A tyrosine on a helix is the landmark of this site: a flat aromatic ring that both chains of the antibody press against. It belongs to the single-stranded DNA-binding protein of Thermospira aquatica, our target, from a family that coats exposed single-stranded DNA. The binder is an antibody Fv, a VH paired with a VL.

Target sequence: MSKSVNVVVVEGGVVREPQIRYTSEGSAYTRFAIAHTAFSQKQAEKKETSYFEVTAWGKIAEICAAYLKKGRRIIVSGKLHKSRWEDPTGQKHAKVTITANDVKFMPPSKQKKNS
Starting design: VH: QVQLTESGPGLVAPSQSLSITCTVSGFSLTSYHVHWVRQPPGKGLEWLVVIFYDGSADYNSALKSRLSISKDNSKSQVFLKMNSLQTDDTAMYYCARILVEDYWGQGTTLTVSS VL: DIELTQSPATLSVTPGDSVSLSCRASQSIDVRLHWYQQKSHESPRLLIKYTKKLESGIPSRFSGSGSGTDFTLSINSVETEDFGMYFCQQSYNKRWTFGGGTKLEIK

Predicted complex (target, then binder):
């Protein structure tokens, strides 16, 4: 009855302003990246940044394109999607992205950042 | 069904303050931004302010010194205040969710007159 | 703030004419320019978003073009229901602005 579990939740800052696009059928979509920064447990003060590509569809895509600017922090909830294709030269390619089920805009610290 | 309804004093004297309430239903203020836009009689639209779902706001720079916006998420209300009213603040005032969706209130008229 | 200048202020036409309305931004806004229509005694209605994407239910006689600073709304063969005000609006930065509007009126 249940399908296999595929859930991801990632917090990150928007790398570049999402651009809205439309399929030939008129469905909205956008692809953008978020930067997730974590501190290394092995190296104090060392930051590790990972970039995750997010695909959003429909109203989620439109909300992202209208309101997300570079640097806005968000939480993406969704599922992993792995696509595979072969280019005209016969080379095989694979890419892992997050398909967003929800995007939550994180609040800024108390309207402004304090020192 | 998404609904936005503006309510305000209708008539105020110059130099006084305006307070207008936008009451919303069919959606949560914690999930959507709300804009205020005004339209003087026989004139065009003037964007005033947006309050983001997180409570932060961006203001029309020409009016920023006189405007403030706040909300009460639990009451589904957005509050617009404008100080030092002048007769050219006479307008229809709308609250709206614009661009991603196209929901506007019916507007409330403010007249600034002695 | 990004200023949007619409021209002409008024455009008088006969039904069946084709018209173009101009919106110019004070700085590049890429393609983040949207068009609204407002008929007499009504709230505004979104026509076109992101320069050229027609909203659902909007007739195909409406189209948009441009990028950067110069944008155009075109109406091919104006119909009587098209008379009213037209506003452009930008969403390039967090402080959205409307243009001053163009009145499309019957000649």
């Amino acid at each position: 009855m249940s399908k296999s579990v595929n859930v991801v939740v990632v917090e990150g800052g928007v790398v570049r302003e999402p651009q809205i696009r439309y399929t030939s059928e008129g469905s909205a979509y956008t692809r953008f990246a978020i930067a997730h920064t974590a501190f290394s447990q092995k190296q104090a003060e060392k930051k590790e940044t990972s970039y995750f590509e997010v695909t959003a569809w429909g109203k989620i895509a439109e909300i992202c394109a209208a309101y997300l600017k570079k640097g806005r922090r968000i939480i993406v909830s969704g599922k992993l999607h792995k696509s595979r294709w072969e280019d005209p030269t016969g080379q095989k390619h694979a890419k892992v992205t997050i398909t967003a089920n929800d995007v939550k805009f994180m609040p800024p610290s108390k309207q402004k950042k304090n020192s | 069904q998404v609904q936005l309804t503006e309510s305000g004093p209708g008539l105020v004297a110059p130099s006084q303050s305006l307070s207008i309430t936008c009451t919303v239903s069919g959606f949560s203020l914690t999930s959507y931004h709300v804009h205020w836009v005004r339209q003087p009689p026989g004139k065009g639209l003037e964007w005033l302010v947006v309050i983001f779902y997180d409570g932060s706001a961006d203001y029309n720079s020409a009016l920023k010194s006189r405007l403030s916006i706040s909300k009460d998420n639990s009451k589904s209300q957005v509050f617009l205040k404008m100080n030092s009213l002048q007769t050219d603040d006479t307008a229809m005032y709308y609250c709206a969710r614009i661009l991603v969706e196209d929901y506007w209130g019916q507007g409330t008229t403010l007249t600034v007159s002695s | 703030d990004i200023e949007l200048t619409q021209s002409p202020a008024t455009l008088s036409v006969t039904p069946g004419d084709s018209v173009s309305l101009s919106c110019r931004a004070s700085q590049s806004i890429d393609v983040r320019l949207h068009w609204y229509q407002q008929k007499s005694h009504e709230s505004p209605r979104l026509l076109i978003k992101y320069t050229k994407k027609l909203e659902s239910g909007i007739p195909s006689r409406f189209s948009g073009s441009g990028s950067g600073t110069d944008f155009t709304l075109s109406i091919n063969s104006v119909e009587t229901e098209d008379f009213g005000m037209y506003f452009c609006q930008q969403s390039y930065n967090k402080r959205w602005t409307f243009g001053g509007g163009t009145k499309l009126e019957i000649k």

Numbering simply runs along each chain as shown. Binder residues always carry VH or VL; the rest are the target's. Nothing here is measured: the structures are predicted, and the changes in binding are a computer model's judgement of those predicted interfaces.

The landmark is Tyr67. In the starting model, VH His33, VH Phe52, VH Val100 and VL Trp96 all pack on it. Around it lie charges: Glu62 pairs with VL Lys49, Arg72 with VH Asp54, and Glu17 with VL Arg32. VH Tyr53 reaches the strand at Phe105. This design is our first parent, and each variant is compared with the parent of its moment.

Variant 1: VH 52 and 54, VL 32 and 92

Four replacements come together: VH Phe52 to Tyr and VH Asp54 to Asn in CDR-H2, VL Arg32 to His in CDR-L1, and VL Tyr92 to Phe in CDR-L3. The old VH residues pack on Tyr67 and pair with Arg72. VL Arg32 holds Glu17 and the backbones of Pro18 and Ala65, while the backbone of VL Tyr92 bonds to Lys69. What happens? Computed binding goes down sharply, and the parent stays. The model finds no placement it trusts, so there are no new contacts to read and no single replacement to blame.

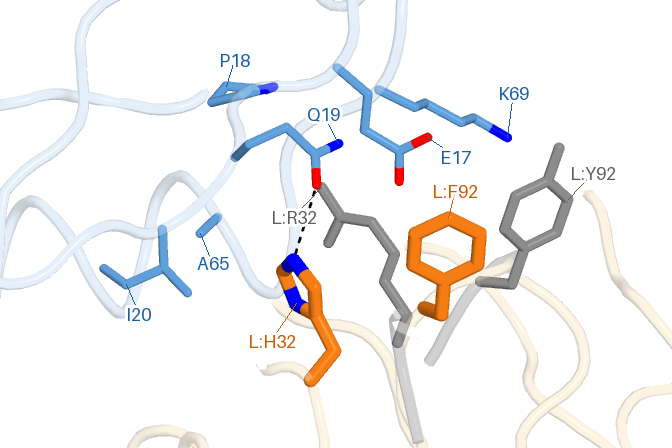
Old side chains in gray, new ones in orange and target residues in blue: VL Arg32 to His and VL Tyr92 to Phe, near Glu17, Pro18 and Lys69. In every panel, a dashed line is a polar contact in that particular model; the text goes by what most predictions agree on, which may be fewer bonds.

Variant 2: VH 35, VL 50, 53 and 93

Now VH His35 becomes Phe, VL Tyr50 becomes Arg, VL Lys53 becomes Leu and VL Asn93 becomes Trp. VL Tyr50 packs on Ile20 and VL Lys53 on Tyr22, both from CDR-L2; the other two only graze Tyr67 and Lys69. By the score this variant is far inferior, and the parent is kept. Again the pose is unreliable. One possible contributor is the charge that VL Arg50 would bring to greasy Ile20.

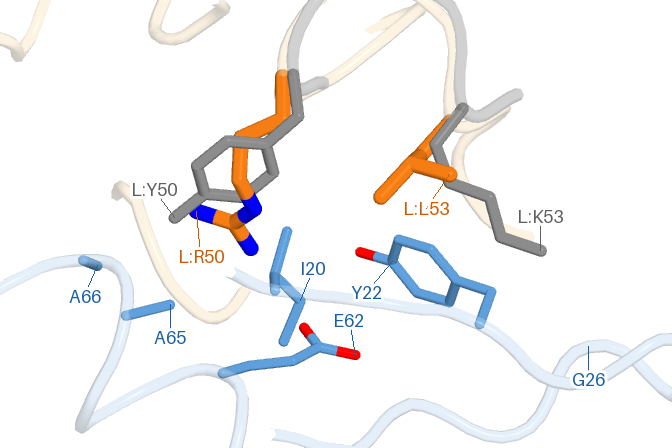
VL Tyr50 to Arg and VL Lys53 to Leu, laid onto the earlier pose, near Ile20, Tyr22 and Glu62.

Variant 3: VH 56, VL 32, 92 and 93

Here we take VH Ser56 to Arg, VL Arg32 to Glu, VL Tyr92 to Phe and VL Asn93 to Ile. VH Ser56 lightly touches Pro108, VL Arg32 is the partner of Glu17, and the two CDR-L3 residues sit by Lys69. Computed binding falls a long way; the parent stands. No trustworthy contacts replace the old ones. VL Glu32 would probably set a negative charge against negative Glu17, though its share of the loss can't be separated.

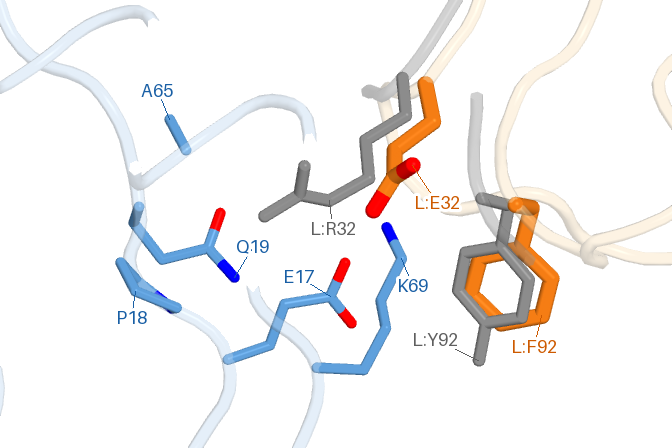
VL Arg32 to Glu and VL Tyr92 to Phe, laid onto the earlier pose, near Glu17, Ala65 and Lys69.

Variant 4: VH 54 and 100

Two replacements: VH Asp54 to Met, at the salt bridge with Arg72, and VH Val100 to His, in CDR-H3. VH Val100 packs among Lys59, Glu62, Ile63 and Tyr67, and its backbone bonds to Lys59. The variant is inferior by a large margin, so we keep the parent. With no dependable pose, we can only infer that histidine may be too large or too polar for valine's place.

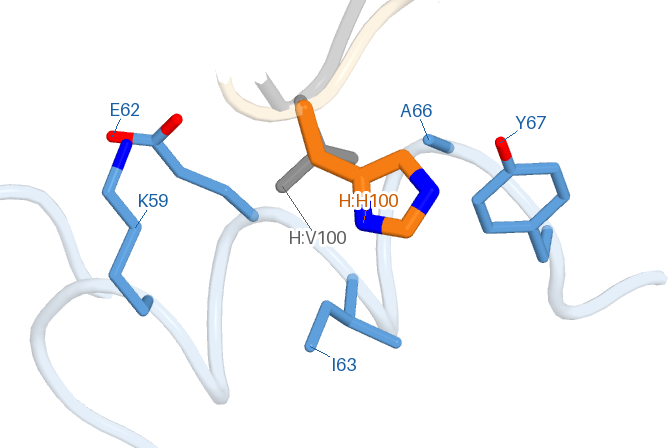
VH Val100 to His, laid onto the earlier pose, near Lys59, Glu62, Ile63 and Tyr67.

Variant 5: VH 52 and VL 53

VH Phe52 to Tyr returns, this time with VL Lys53 to Arg. The first packs on Tyr67, the second on Tyr22. Computed binding goes down, plainly but not drastically, and the parent remains. VL Arg53 still packs on Tyr22, whereas VH Tyr52 makes only slight contact with Tyr67. That thinner contact may explain the loss, but the pair was tested together.

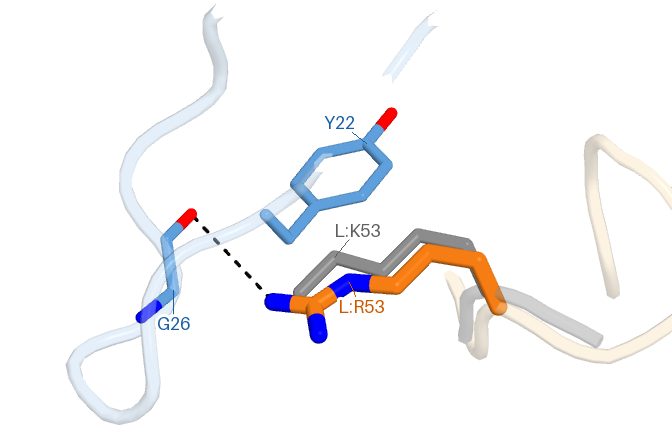
VL Lys53 to Arg, near Tyr22 and Gly26.

Variant 6: VH 100 and VL 96

VH Val100 to Ile adds a little bulk; VL Trp96 to Phe, in CDR-L3, removes some. Both old side chains pack on Tyr67, and VH Val100 also reaches Lys59, Glu62 and Ile63. Small changes, one might think. Yet this variant is far inferior by the score, and the parent holds. No confident interface emerges. A tight fit around Tyr67 would be consistent with this, but neither replacement is isolated.

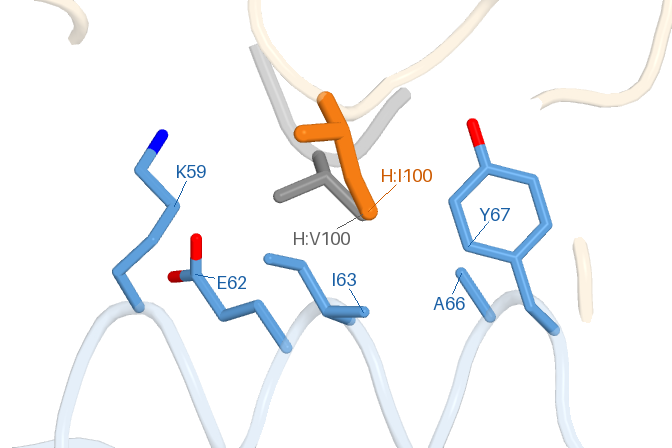
VH Val100 to Ile, near Lys59, Glu62, Ile63 and Tyr67.

Variant 7: VL 92

A single replacement at last: VL Tyr92 to Trp. The old residue's backbone bonds to Lys69. Computed binding goes down, a plain loss, and the parent is retained. The backbone bond to Lys69 survives. What disappears is farther off, the salt bridge between VH Asp54 and Arg72, so the larger ring may disturb the wider arrangement.

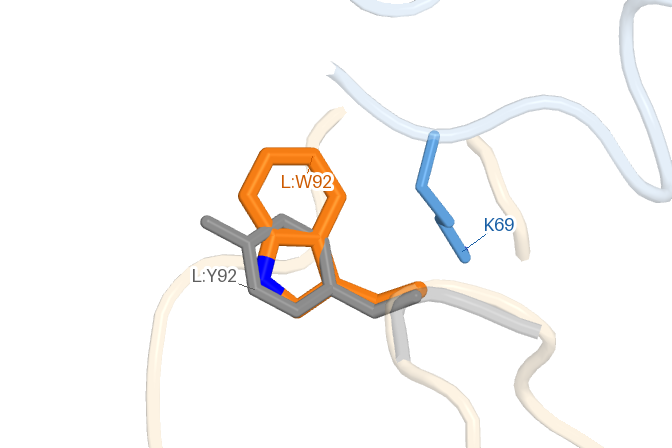
VL Tyr92 to Trp, near Lys69.

Variant 8: VH 56 and 99, VL 32 and 91

VH Ser56 to Arg and VL Arg32 to Glu reappear, joined by VH Leu99 to Gly and VL Ser91 to Asp. VH Leu99 packs on Ala66 from CDR-H3, and the backbone of VL Ser91 bonds to Lys69. The other two touch Pro108 and Glu17, as before. The variant is much inferior, and the parent carries on. The model offers no reliable pose. VL Glu32 facing Glu17 is again a plausible clash of charge, and glycine gives up leucine's greasy side chain.

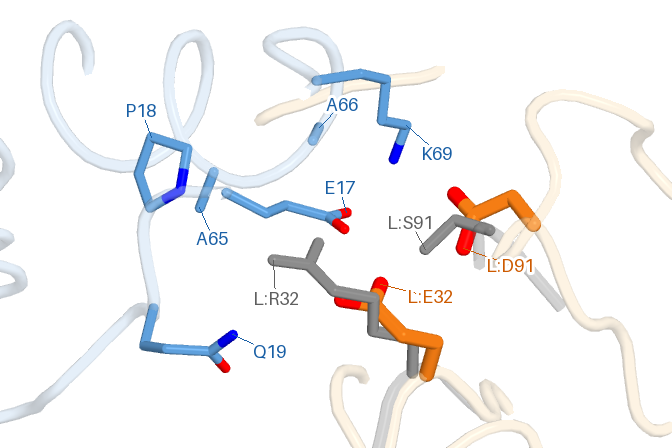
VL Arg32 to Glu and VL Ser91 to Asp, laid onto the earlier pose, near Glu17, Ala66 and Lys69.

Variant 9: VH 33 and VL 91

Next, VH His33 to Pro in CDR-H1, where histidine packs on Tyr67, and VL Ser91 to Asn, beside Lys69. This one is superior by the score, and it becomes the new parent. VH Pro33 still packs on Tyr67, while VL Asn91 just brushes Ala66. Elsewhere VH Tyr32 now packs on Ile63, VL Lys94 packs on Glu17, and the backbone of VH Ile98 bonds to Tyr67. The backbone bonds from VH Val100 and VL Tyr92 are lost. The gains perhaps outweigh the losses, but we can't divide the credit.

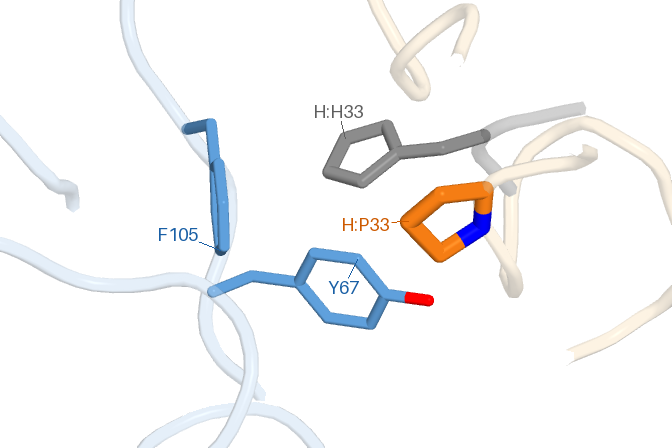
VH His33 to Pro, near Tyr67 and Phe105.

Variant 10: VH 32

One replacement, VH Tyr32 to Leu, right where the tyrosine has just come to pack on Ile63. Computed binding goes up, and this variant is the parent from here on. VH Leu32 packs on both Ile63 and Lys59. A flexible greasy side chain probably suits isoleucine and the carbon chain of lysine, and here the gain belongs to one replacement alone.

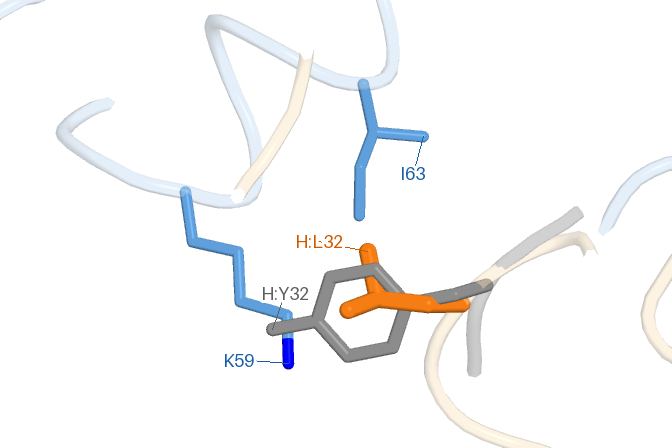
VH Tyr32 to Leu, near Lys59 and Ile63.

Variant 11: VH 52 and VL 30

VH Phe52 to Tyr is tried in the new setting, with VL Asp30 to Ser. In this parent VH Phe52 packs on Tyr67 and Phe105; VL Asp30 merely skims Gln19. The score barely moves: the two designs are about level, and the parent is kept. VH Tyr52 holds Tyr67 but not Phe105, VH His35 no longer packs on Tyr67, and VL Ser30 has no lasting contact. The contacts suggest a small loss that the score doesn't show.

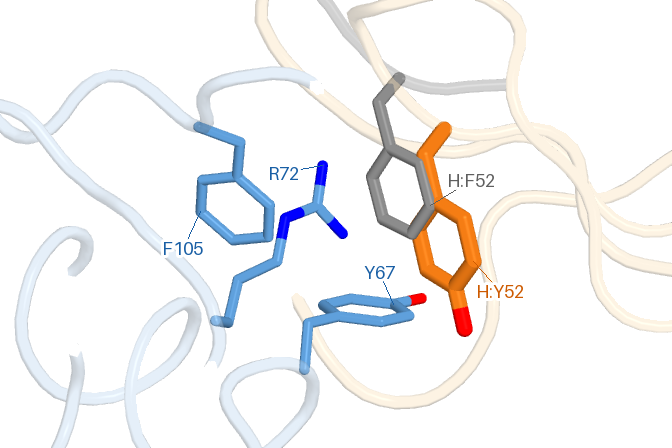
VH Phe52 to Tyr, near Tyr67, Arg72 and Phe105.

Variant 12: VH 99 and VL 49

VH Leu99 to Ile changes a residue that now only grazes Ala66. VL Lys49 to Ser changes a framework residue in a salt bridge with Glu62. Computed binding drops steeply, and the parent stays in place. Neither new residue keeps a steady contact, and VL Lys94 lets go of Leu68. Serine has no charge to offer Glu62, a likely part of the loss.

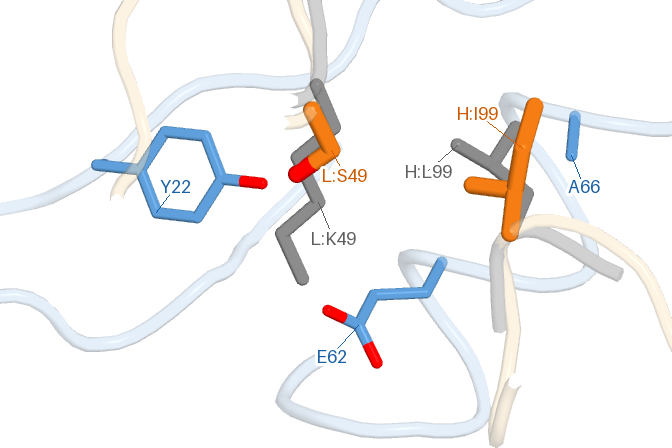
VL Lys49 to Ser and VH Leu99 to Ile, near Tyr22, Glu62 and Ala66.

Variant 13: VH 53, 56, 98 and 100

Four VH replacements: Tyr53 to Phe, Ser56 to Asn, Ile98 to Trp and Val100 to Ile. The old VH Tyr53 packs on Phe105, VH Ser56 skims Arg72 and Pro108, the backbone of VH Ile98 bonds to Tyr67, and VH Val100 packs on Glu62 and Ile63. The result is far inferior, so the parent is unchanged. VH Phe53 keeps Phe105, but VH Trp98 loses its backbone bond, and VH Ile100 trades Ile63 for Lys59. The bulk of tryptophan may be hard to fit, though four changes blur the cause.

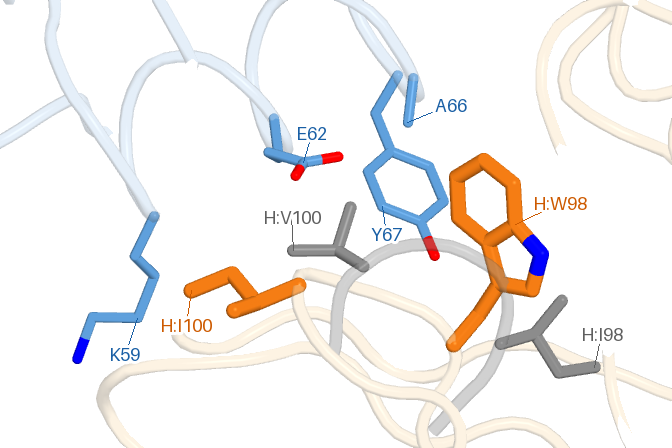
VH Val100 to Ile and VH Ile98 to Trp, with the old binder laid onto the new pose, near Lys59, Glu62 and Tyr67.

Variant 14: VH 53, 54 and 100, VL 53

VH Tyr53 to Phe is combined with VH Asp54 to Ser, VH Val100 to Met and VL Lys53 to Gln. VH Asp54 no longer pairs with Arg72 in this parent; it lightly touches Phe105, Met106 and Pro107. The others pack on Phe105, on Glu62 and Ile63, and on Tyr22. Computed binding falls heavily, and the parent survives. Oddly, the direct packing persists, and VH Met100 even adds Tyr67. But VH Leu32 and VH Glu101 come off Lys59, and VH His35 comes off Tyr67, which may be the cost of fitting the new set.

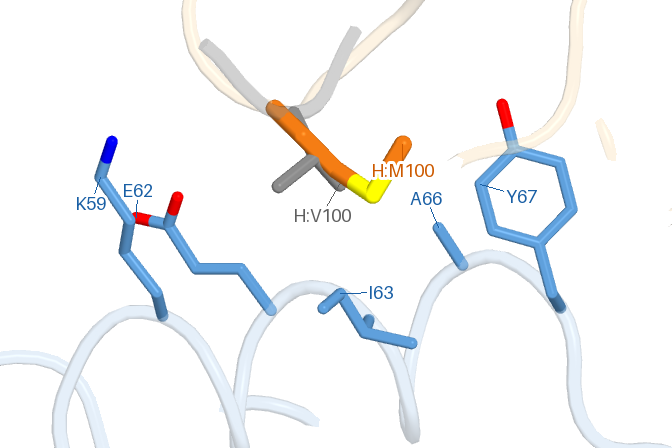
VH Val100 to Met, near Lys59, Glu62, Ile63 and Tyr67.

Variant 15: VH 54, VL 30, 92 and 94

Now VH Asp54 to Pro, VL Asp30 to Pro, VL Tyr92 to Arg and VL Lys94 to Arg. The two aspartates make only passing contact, and VL Tyr92 has none that lasts. VL Lys94 is busy: a salt bridge with Glu17, bonds to the backbones of Ala65 and Leu68, and packing along that stretch. The variant is superior by the score and becomes the parent. VL Arg92 takes over the salt bridge with Glu17, a natural match of opposite charges. VL Arg94 packs on Lys69 and Arg72, despite like charge near Arg72. VH Pro54 packs on Lys104, and VH Ser56 bonds to the backbone of Phe105. The credit is shared.

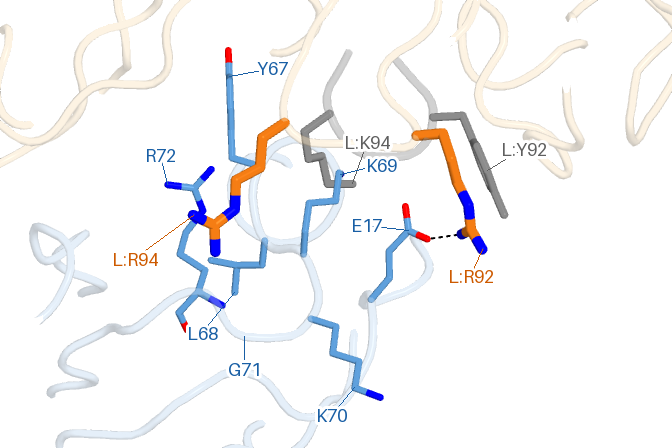
VL Lys94 to Arg and VL Tyr92 to Arg, near Glu17, Lys69 and Arg72.

Variant 16: VH 33, 52 and 56, VL 91

VH Pro33 to Met, VH Phe52 to His, VH Ser56 to Tyr and VL Asn91 to Arg. VH Pro33 packs on Tyr67; VH Phe52 on Tyr67, Arg72 and Phe105. VH Ser56 bonds to the backbone of Phe105, and VL Asn91 to the backbone of Ala66 and, through its own backbone, to Lys69. By the score the variant is far inferior; the parent continues. VH Met33 and VH Tyr56 gain contacts, but VH His52 keeps only Tyr67, VL Arg91 loses both bonds, and VH Leu32 leaves Lys59 and Ile63. The new contacts apparently don't repay those losses.

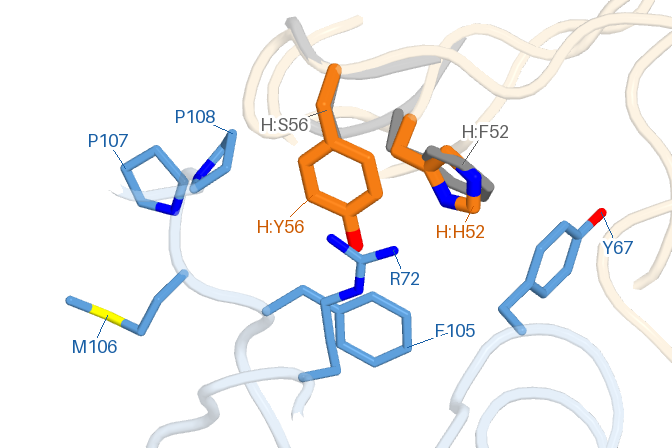
VH Ser56 to Tyr and VH Phe52 to His, with the old binder laid onto the new pose, near Tyr67, Arg72 and Phe105.

Variant 17: VH 53, 98 and 99, VL 50

VH Tyr53 to Thr, VH Ile98 to Phe, VH Leu99 to Ile and VL Tyr50 to Lys. VH Tyr53 packs on Lys104 and shares a backbone-to-backbone bond with Phe105; the backbone of VH Ile98 bonds to Tyr67; VH Leu99 grazes Ala66; VL Tyr50 packs on Ile20. Computed binding plunges, and the parent is kept. The pose can't be trusted. A charged lysine against Ile20 is one likely burden among four.

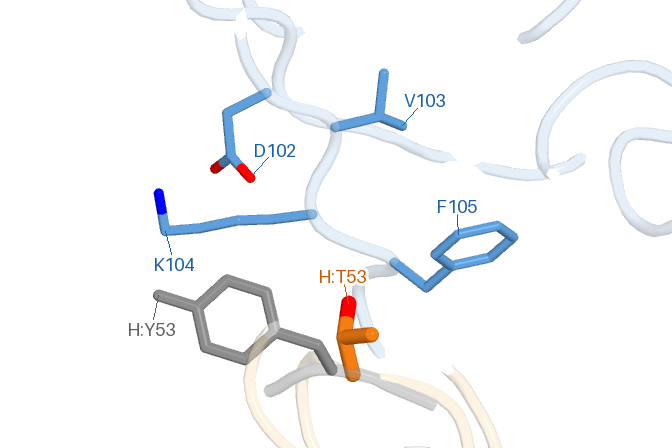
VH Tyr53 to Thr, laid onto the earlier pose, near Lys104 and Phe105.

Variant 18: VH 33 and 53, VL 32 and 91

Last, VH Pro33 to Phe, VH Tyr53 to Thr, VL Arg32 to Tyr and VL Asn91 to Ser. The old residues hold Tyr67, the strand at Lys104 and Phe105, Glu17 with its neighbors, and Ala66 with Lys69. The score comes out about even, and the parent stays. VH Phe33 spreads over Ile63, Tyr67 and Phe105, VL Tyr32 keeps a bond to the backbone of Pro18, and VL Ser91 keeps Lys69. VH Thr53 has no steady contact. The broad aromatic packing perhaps offsets the lost salt bridge with Glu17, which VL Arg92 may still cover.

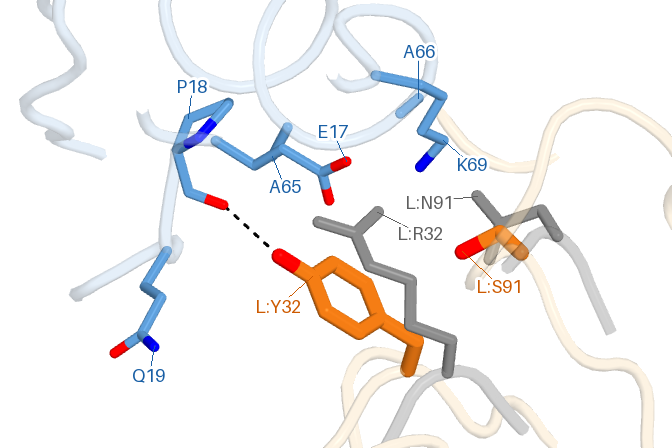
VL Arg32 to Tyr and VL Asn91 to Ser, near Glu17, Ala66 and Lys69.

The best design

The overall best is the parent set by variant 15, predicted to be far superior to the starting design. It carries VH Leu32, Pro33 and Pro54, and VL Pro30, Asn91, Arg92 and Arg94.

Final design: VH: QVQLTESGPGLVAPSQSLSITCTVSGFSLTSLPVHWVRQPPGKGLEWLVVIFYPGSADYNSALKSRLSISKDNSKSQVFLKMNSLQTDDTAMYYCARILVEDYWGQGTTLTVSS VL: DIELTQSPATLSVTPGDSVSLSCRASQSIPVRLHWYQQKSHESPRLLIKYTKKLESGIPSRFSGSGSGTDFTLSINSVETEDFGMYFCQQNRNRRWTFGGGTKLEIK

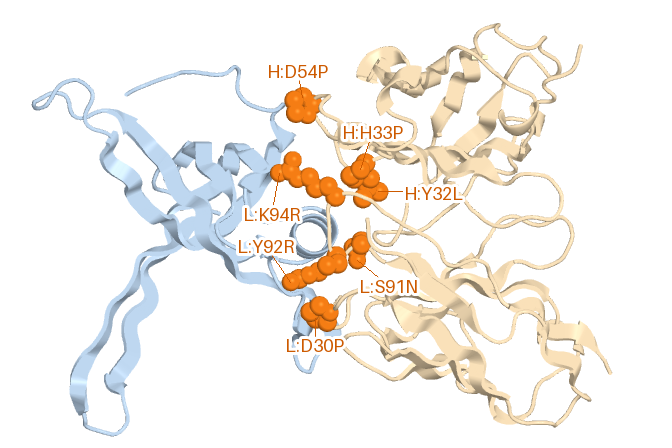
The whole final complex, target in pale blue and binder in pale orange, with the side chains that differ from the start as orange spheres.

What this target wants

The predictions favor a greasy, closely fitted center around Tyr67. VH 52 does best as Phe; Tyr is level at most. VH 33 works as Pro, and Phe comes out level in company. VH 100 is best left as Val, since His, Ile and Met all sit in far inferior variants, though never alone. VL Trp96 also looks worth keeping. The clearest lesson is Leu at VH 32, over Lys59 and Ile63, because it was tested by itself.

At the rim, charge should be matched. Glu17 favors a positive partner, from VL 92 or VL 32, and Glu at VL 32 is best avoided. VL Lys49 suits Glu62. VL 50 should stay aromatic against Ile20, as both positive replacements there accompany steep losses. Small polar residues, Asn or Ser, suit VL 91 better than Asp or Arg, and Ser remains the best choice seen at VH 56. Most of these verdicts come from combined replacements, so they are leanings to test one at a time, and whether any of these designs truly binds is still unknown.